# An antibody Fv against the ACT domain-containing protein ACR

We began with an antibody Fv set against a helix and the neighbouring strands of ACR, an ACT domain-containing protein from flowering plants (Mesangiospermae). Every structure and binding effect here came from computational prediction, with nothing measured at the bench.

The target, possibly a single domain of the protein: MCSMLYIETADRPGLLLEVIKIITDVNVDVESAEIDTEGLVAKDKFHVSYRGAKLNSSLSQVLVNCLRYYLRRPETDEDSY

The starting design: VH: EVQLQESGAELMKPGASVKISCKATGYTFTHYKMEWIKQRPGHSLEWIGEIRPNNGETYYNEKVKGKVTFTADASSNTAYMQLSSLTSEDSAVYYCARYNNALGYWGQGTTLTVSS VL: DIELTQSPATLSVTPGDSVSLSCRASQSIHVFLHWYQQKSHESPRLLIKYVSQLYSGIPSRFSGSGSGTDFTLSINSVETEDFGVYFCQQSISRPRTFGGGTKLDIK

The two are predicted to dock like this:
Amino acid sequence: MCSMLYIETADRPGLLLEVIKIITDVNVDVESAEIDTEGLVAKDKFHVSYRGAKLNSSLSQVLVNCLRYYLRRPETDEDSY
Amino acid sequence: EVQLQESGAELMKPGASVKISCKATGYTFTHYKMEWIKQRPGHSLEWIGEIRPNNGETYYNEKVKGKVTFTADASSNTAYMQLSSLTSEDSAVYYCARYNNALGYWGQGTTLTVSS
Amino acid sequence: DIELTQSPATLSVTPGDSVSLSCRASQSIHVFLHWYQQKSHESPRLLIKYVSQLYSGIPSRFSGSGSGTDFTLSINSVETEDFGVYFCQQSISRPRTFGGGTKLDIK
């Protein structure tokens, strides 16, 4: 059985590959995905597992924090936050 | 070192059943899905399905519905694929492969020949 | 089922040549595309996962690109050990499917 990771963010070139790299770097398996774009917004669902099971709360929080950091990087002024 | 060792070649008659084994060493067996892949001579690779050894959950290709059954024995670190009602179309090499985002480790293949 | 079509079916080259192998999907698989090599009488070997992530132990002369429906495996300066059949495979959904393969032969 899998956990579902939902990401809704501004779409940009290379976004999906970087998201997947973040997921795989913590040894999370992607079992399947539903990838959509609505206007300029990426709406991605990833069905994921860790060590054959649903993600526990600790790993879920680590993964969410990594993704949140990546997805919040400024795109306009490189000095702004 | 991760290794997947499959059972030896099989020569079977039509209508029989066969059980192919895949013994895993070098990793925690219940942490990764085992997938099964068929390759007939001169053909591409065909995904048969998968088993999650942790809980026995399976998914089968619709094309093999009723033909194939997967099992896994965590005490022996062995996955099994049983094929029933064999026909000449089941003659192929059968691979087990460990899933970790892609299929990074493969068994050596089990050749099944079905002839009268 | 998502169909993967590989072209060309056979590609004959001399060692030292650079080559590109094509894989096309019947619908978008985004970046959920992996590449395998199979030499005669051997099991398949993973080369690249997720379009462009080189698998451990695979030489850097292999690279991958593409997204959506069109994907390319490139081999810069083919070596004699590279001859064999190359398969693409999608993992976005079940059933998993493989392409028909491209055979890389010595000229």

HC and LC mark the antibody's heavy and light chains, each numbered sequentially rather than by an antibody scheme.

The light chain covered a hydrophobic patch, with LC H30, V31, F32 and Y50 spread over target residues including L16, I20 and I35. The heavy chain met more polar ground. Its CDR3 loop hydrogen-bonded along target V28 to V30, while HC K33 and R52, joined by LC R94, formed salt bridges with target E31.

## LC F32P

The first mutation put proline in LC CDR1, replacing a ring that rested on target I20, V30, A33, I35 and F46.

Predicted binding was far weaker. Proline made no lasting contact, although LC V31 now reached target I20. Most likely, the patch needed a broad nonpolar side chain, and proline may also have distorted the loop. The starting design remained the current lead.

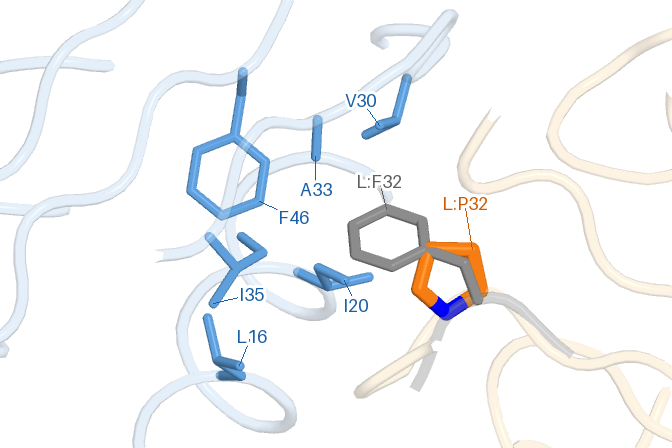
LC F32P beside target I20, V30, I35 and F46, with the old side chain gray, the new one orange and target residues blue. Dashes in these pictures mark polar contacts in a single prediction; only those that persist from model to model count as bonds in the text.

## HC Y99L and LC F32Y

This variant added a hydroxyl to the same ring and put leucine at HC Y99, which had lain against target D29 and hydrogen-bonded to the V30 backbone.

The pair was rejected, with much weaker predicted binding. No reliable pose emerged, so new contacts could not be read. Burying a hydroxyl in a hydrophobic patch could have been costly, but so could losing the HC ring.

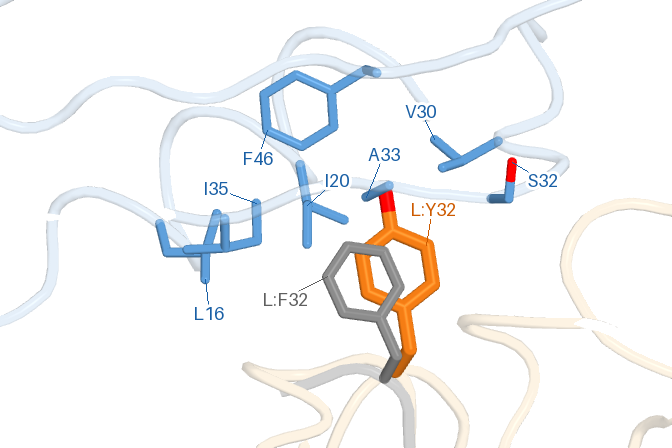
LC F32Y, overlaid on the earlier design's pose, near target I20, V30, I35 and F46.

## HC N54S and LC S52G

Here both CDR2 loops received smaller residues. HC N54 had hydrogen-bonded to the backbone of target G52, and LC S52 had grazed target L17.

Predicted binding grew stronger, making this the current lead. HC S54 kept the backbone bond, while LC G52 had no stable contact. Serine apparently sufficed for that bond, but the contacts did not explain the gain or assign it to either mutation.

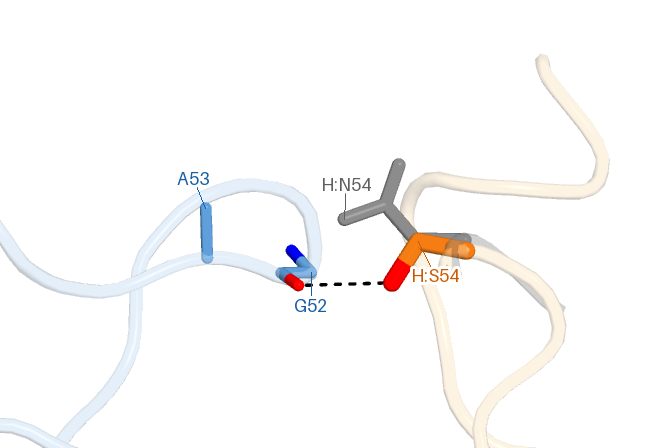
HC N54S next to target G52 and A53.

## HC K33G and HC N101D

HC K33, in CDR1, had paired with target E31. HC N101, in CDR3, had hydrogen-bonded to target D29 and the backbone of V28 and V30.

Together, the mutations left predicted binding far weaker, and both were dropped. Glycine lost the salt bridge, aspartate sat close to the like charge of target D29, and HC Y99 stopped packing there. Either change plausibly suited this acidic strand poorly.

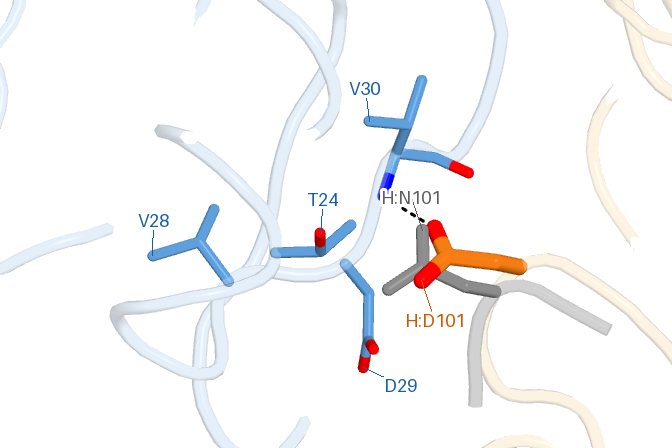
HC N101D among target T24, V28, D29 and V30.

## HC N55D

Next came a negative charge in HC CDR2, at an asparagine that had only brushed target M1.

The variant became the current lead on stronger predicted binding. Aspartate still only brushed M1, but HC Y32 and N100 gained hydrogen bonds to target N27. The benefit may therefore have been indirect, through a shift in how the loops sat.

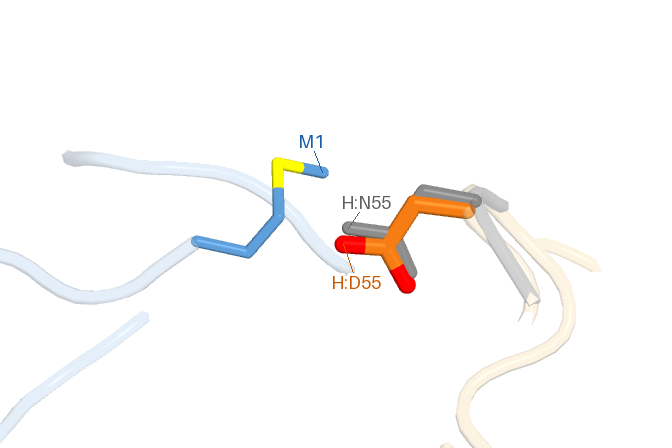
HC N55D near target M1.

## HC S54I and HC N100Q

These mutations enlarged HC S54, which had bonded to the target G52 backbone, and HC N100, which had bonded to target N27 and D29.

Binding was predicted to be weaker, so the current lead stood. Both new side chains merely skimmed the target, and HC Y32, Y99 and N101 also lost contacts, although HC R52 picked up target G52. Short polar residues probably fitted better, but the two effects could not be separated.

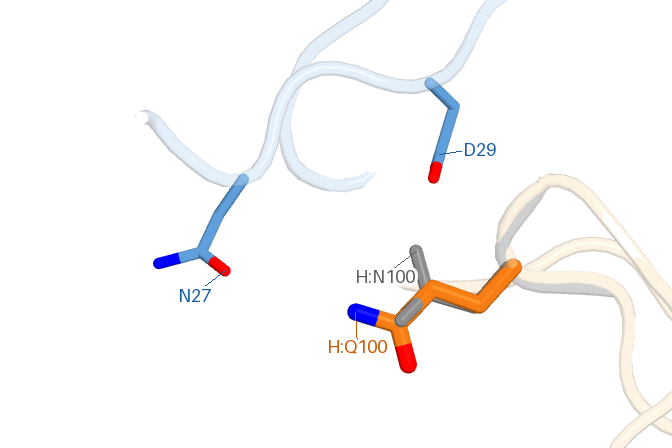
HC N100Q beside target N27 and D29.

## HC Y32F

This CDR1 mutation removed the hydroxyl from a tyrosine that had hydrogen-bonded to target N27.

Predicted binding hardly moved, and tyrosine stayed. Phenylalanine lightly touched target D29, and HC N100 also lost its bond to target N27. Those bonds thus seemed dispensable, which cast doubt on them as the explanation for HC N55D.

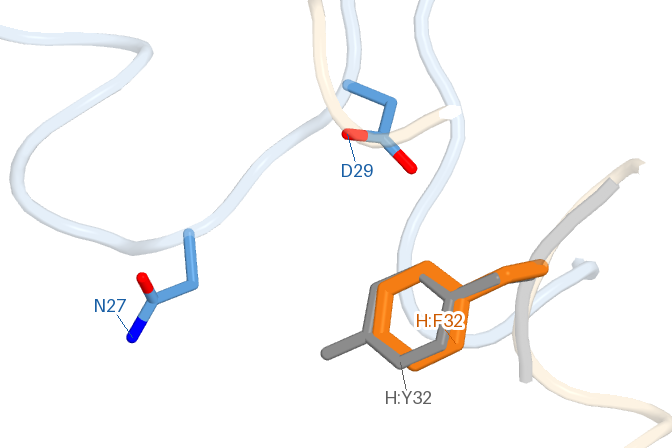
HC Y32F with target N27 and D29.

## LC Y50D

In LC CDR2, aspartate replaced a tyrosine that had leaned on I20 and T24 of the target helix.

The result was far weaker predicted binding, and the mutation was discarded. The complex had no dependable pose to inspect. Presumably a short, charged side chain was a poor substitute for a ring on this largely nonpolar surface.

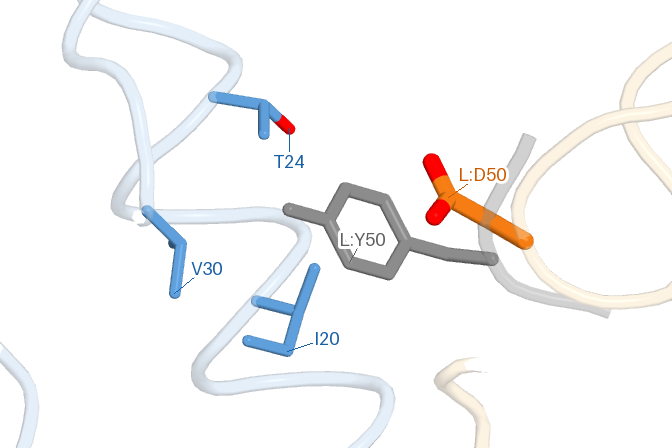
LC Y50D with target I20, T24 and V30.

## HC N101L

We returned to HC N101, this time alone, with leucine replacing the amide that had bonded along target V28 to V30.

Predicted binding came out weaker, so asparagine remained. Leucine packed against target T24 and D29 and kept its own backbone bond to D29, but the side-chain bonds vanished. The new packing, even with added LC contacts, apparently could not repay them.

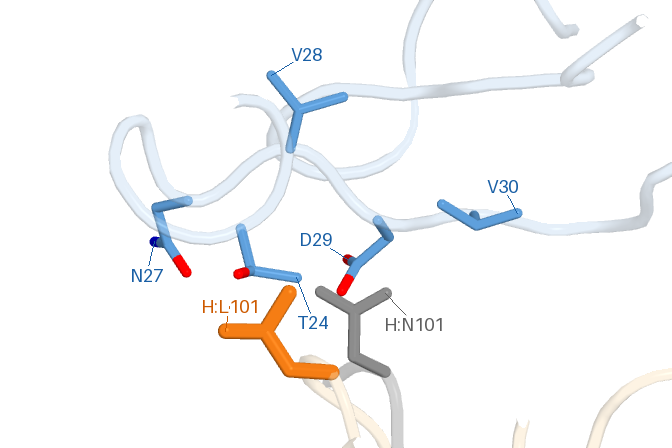
HC N101L alongside target T24 and N27 to V30.

## LC R94L

Leucine next replaced an LC CDR3 arginine that had formed a salt bridge with target E31.

This made little difference to predicted binding and was not kept. Leucine found no steady partner, and HC R52 lost its bridge to target E31 too. Perhaps HC K33 provided enough countercharge.

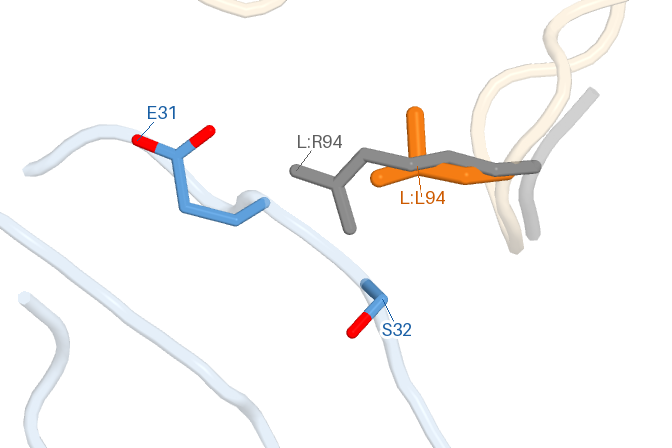
LC R94L near target E31 and S32.

## LC Y50F

Back at the helix, this mutation took the hydroxyl off the ring lying on target I20 and T24.

Predicted binding was essentially unchanged, as was the current lead. Phenylalanine covered the same residues. Set beside the aspartate variant, this suggested that the ring mattered and the hydroxyl was optional.

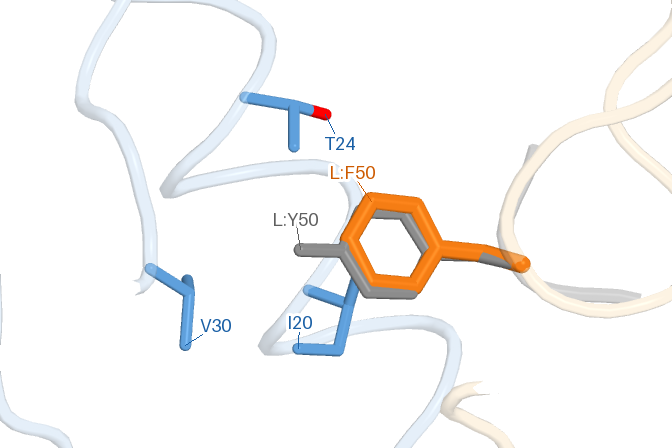
LC Y50F against target I20, T24 and V30.

## LC I92L

LC I92, in CDR3, had packed against target A33 and shared a backbone hydrogen bond with it. Leucine moved the side chain's branch point.

The variant roughly matched the current lead in predicted binding and was set aside. Leucine only grazed target A33, and the backbone bond disappeared, suggesting that this contact contributed little.

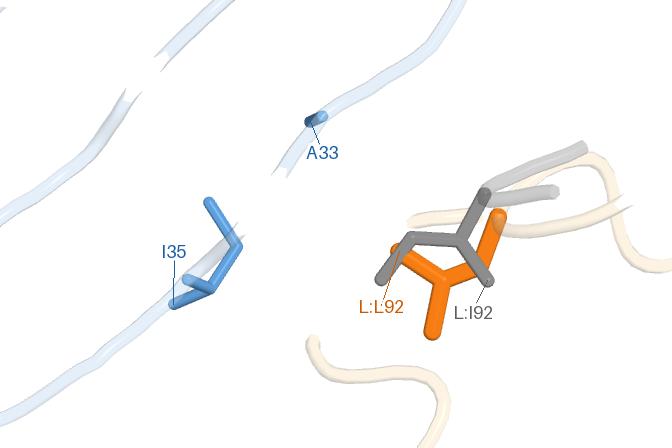
LC I92L beside target A33 and I35.

## HC R52Y

In the current lead, this CDR2 arginine touched target M1 and paired with target E31.

With tyrosine, predicted binding stayed level, and arginine was retained. The ring lay against target M1, E31 and G52 and hydrogen-bonded to E31, while LC R94 lost its salt bridge. The new contacts may have offset the lost charge pairs.

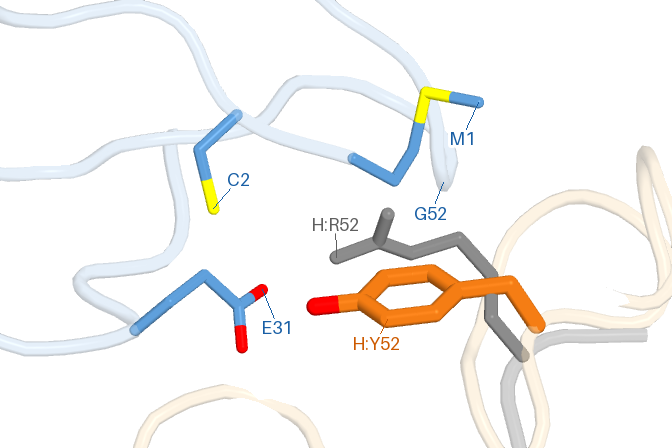
HC R52Y among target M1, C2, E31 and G52.

## HC Y99F

This CDR3 mutation removed the hydroxyl from the tyrosine that had rested on target D29 and bonded to the V30 backbone.

Stronger predicted binding made it the current lead. Phenylalanine gave up the hydrogen bond and packed against both D29 and E31 of the target. Possibly that bond had never repaid the cost of stripping water from the hydroxyl. Unlike the earlier leucine, phenylalanine also preserved the ring.

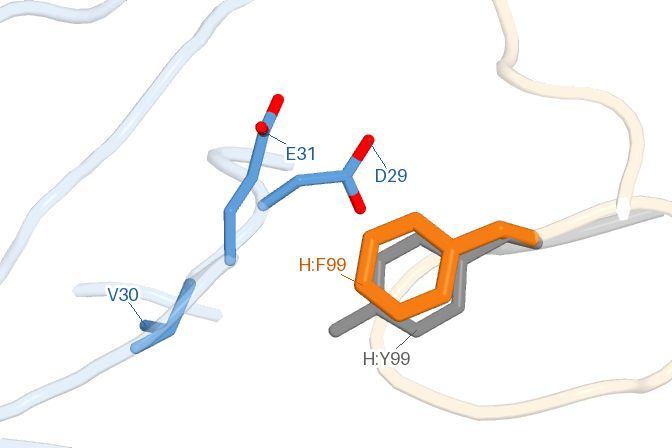
HC Y99F alongside target D29, V30 and E31.

## HC S54F and LC S91R

Two serines became bulky residues. HC S54 had bonded to the target G52 backbone, and LC S91, in CDR3, had skimmed target E31 and S32.

Predicted binding turned weaker, and neither mutation was kept. Phenylalanine lost the bond, arginine gained no salt bridge, and LC Y50 slipped off target T24. The lost bond echoed HC S54I, though neither variant isolated that position.

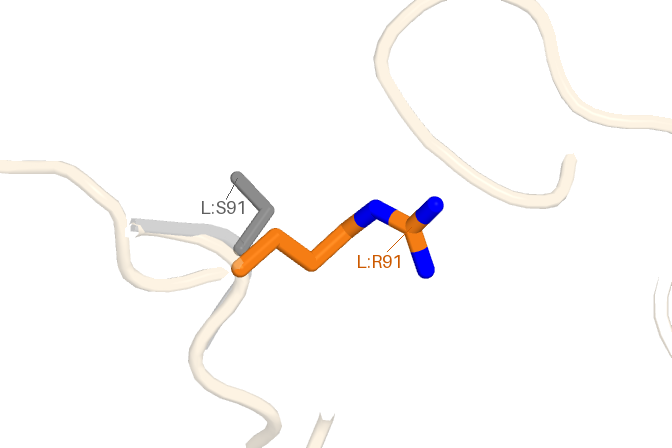
Close-up of LC S91R, with no target residue near enough to be drawn.

## HC N54S, N55D and Y99F with LC S52G

The best design overall carried these four mutations. Its modelled interface was confident, and its predicted binding was far stronger than at the start.

The final design: VH: EVQLQESGAELMKPGASVKISCKATGYTFTHYKMEWIKQRPGHSLEWIGEIRPSDGETYYNEKVKGKVTFTADASSNTAYMQLSSLTSEDSAVYYCARFNNALGYWGQGTTLTVSS VL: DIELTQSPATLSVTPGDSVSLSCRASQSIHVFLHWYQQKSHESPRLLIKYVGQLYSGIPSRFSGSGSGTDFTLSINSVETEDFGVYFCQQSISRPRTFGGGTKLDIK

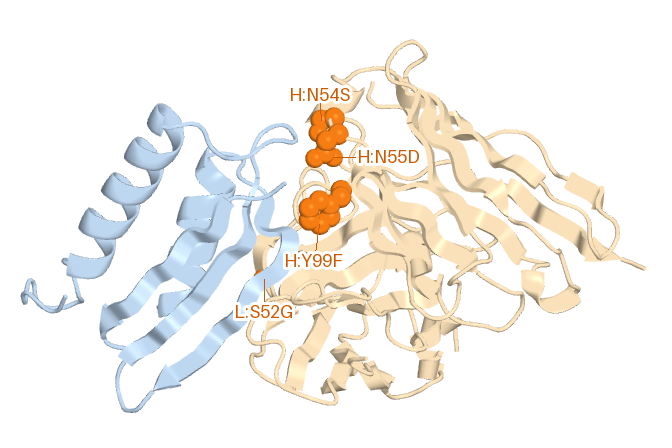
The whole final complex, with the target pale blue, the binder pale orange and the mutated side chains as orange spheres.

So what did this target want? Over its hydrophobic patch and helix, the predictions favored aromatic rings: phenylalanine at LC 32, and tyrosine or phenylalanine at LC 50. Along its acidic strand, they favored asparagine at HC 101 for hydrogen bonding and phenylalanine at HC 99 for packing. Aspartate was preferred at HC 55, for unclear reasons.

Evidence from paired mutations, and thus less certain, supported lysine at HC 33 and short polar residues at HC 54 and 100. HC 32, HC 52, LC 92 and LC 94 each tolerated the replacement tried.

The predictions argued against stripping the light-chain rings or trading the HC N101 amide for hydrophobic bulk and, more tentatively, against placing negative charge beside target D29.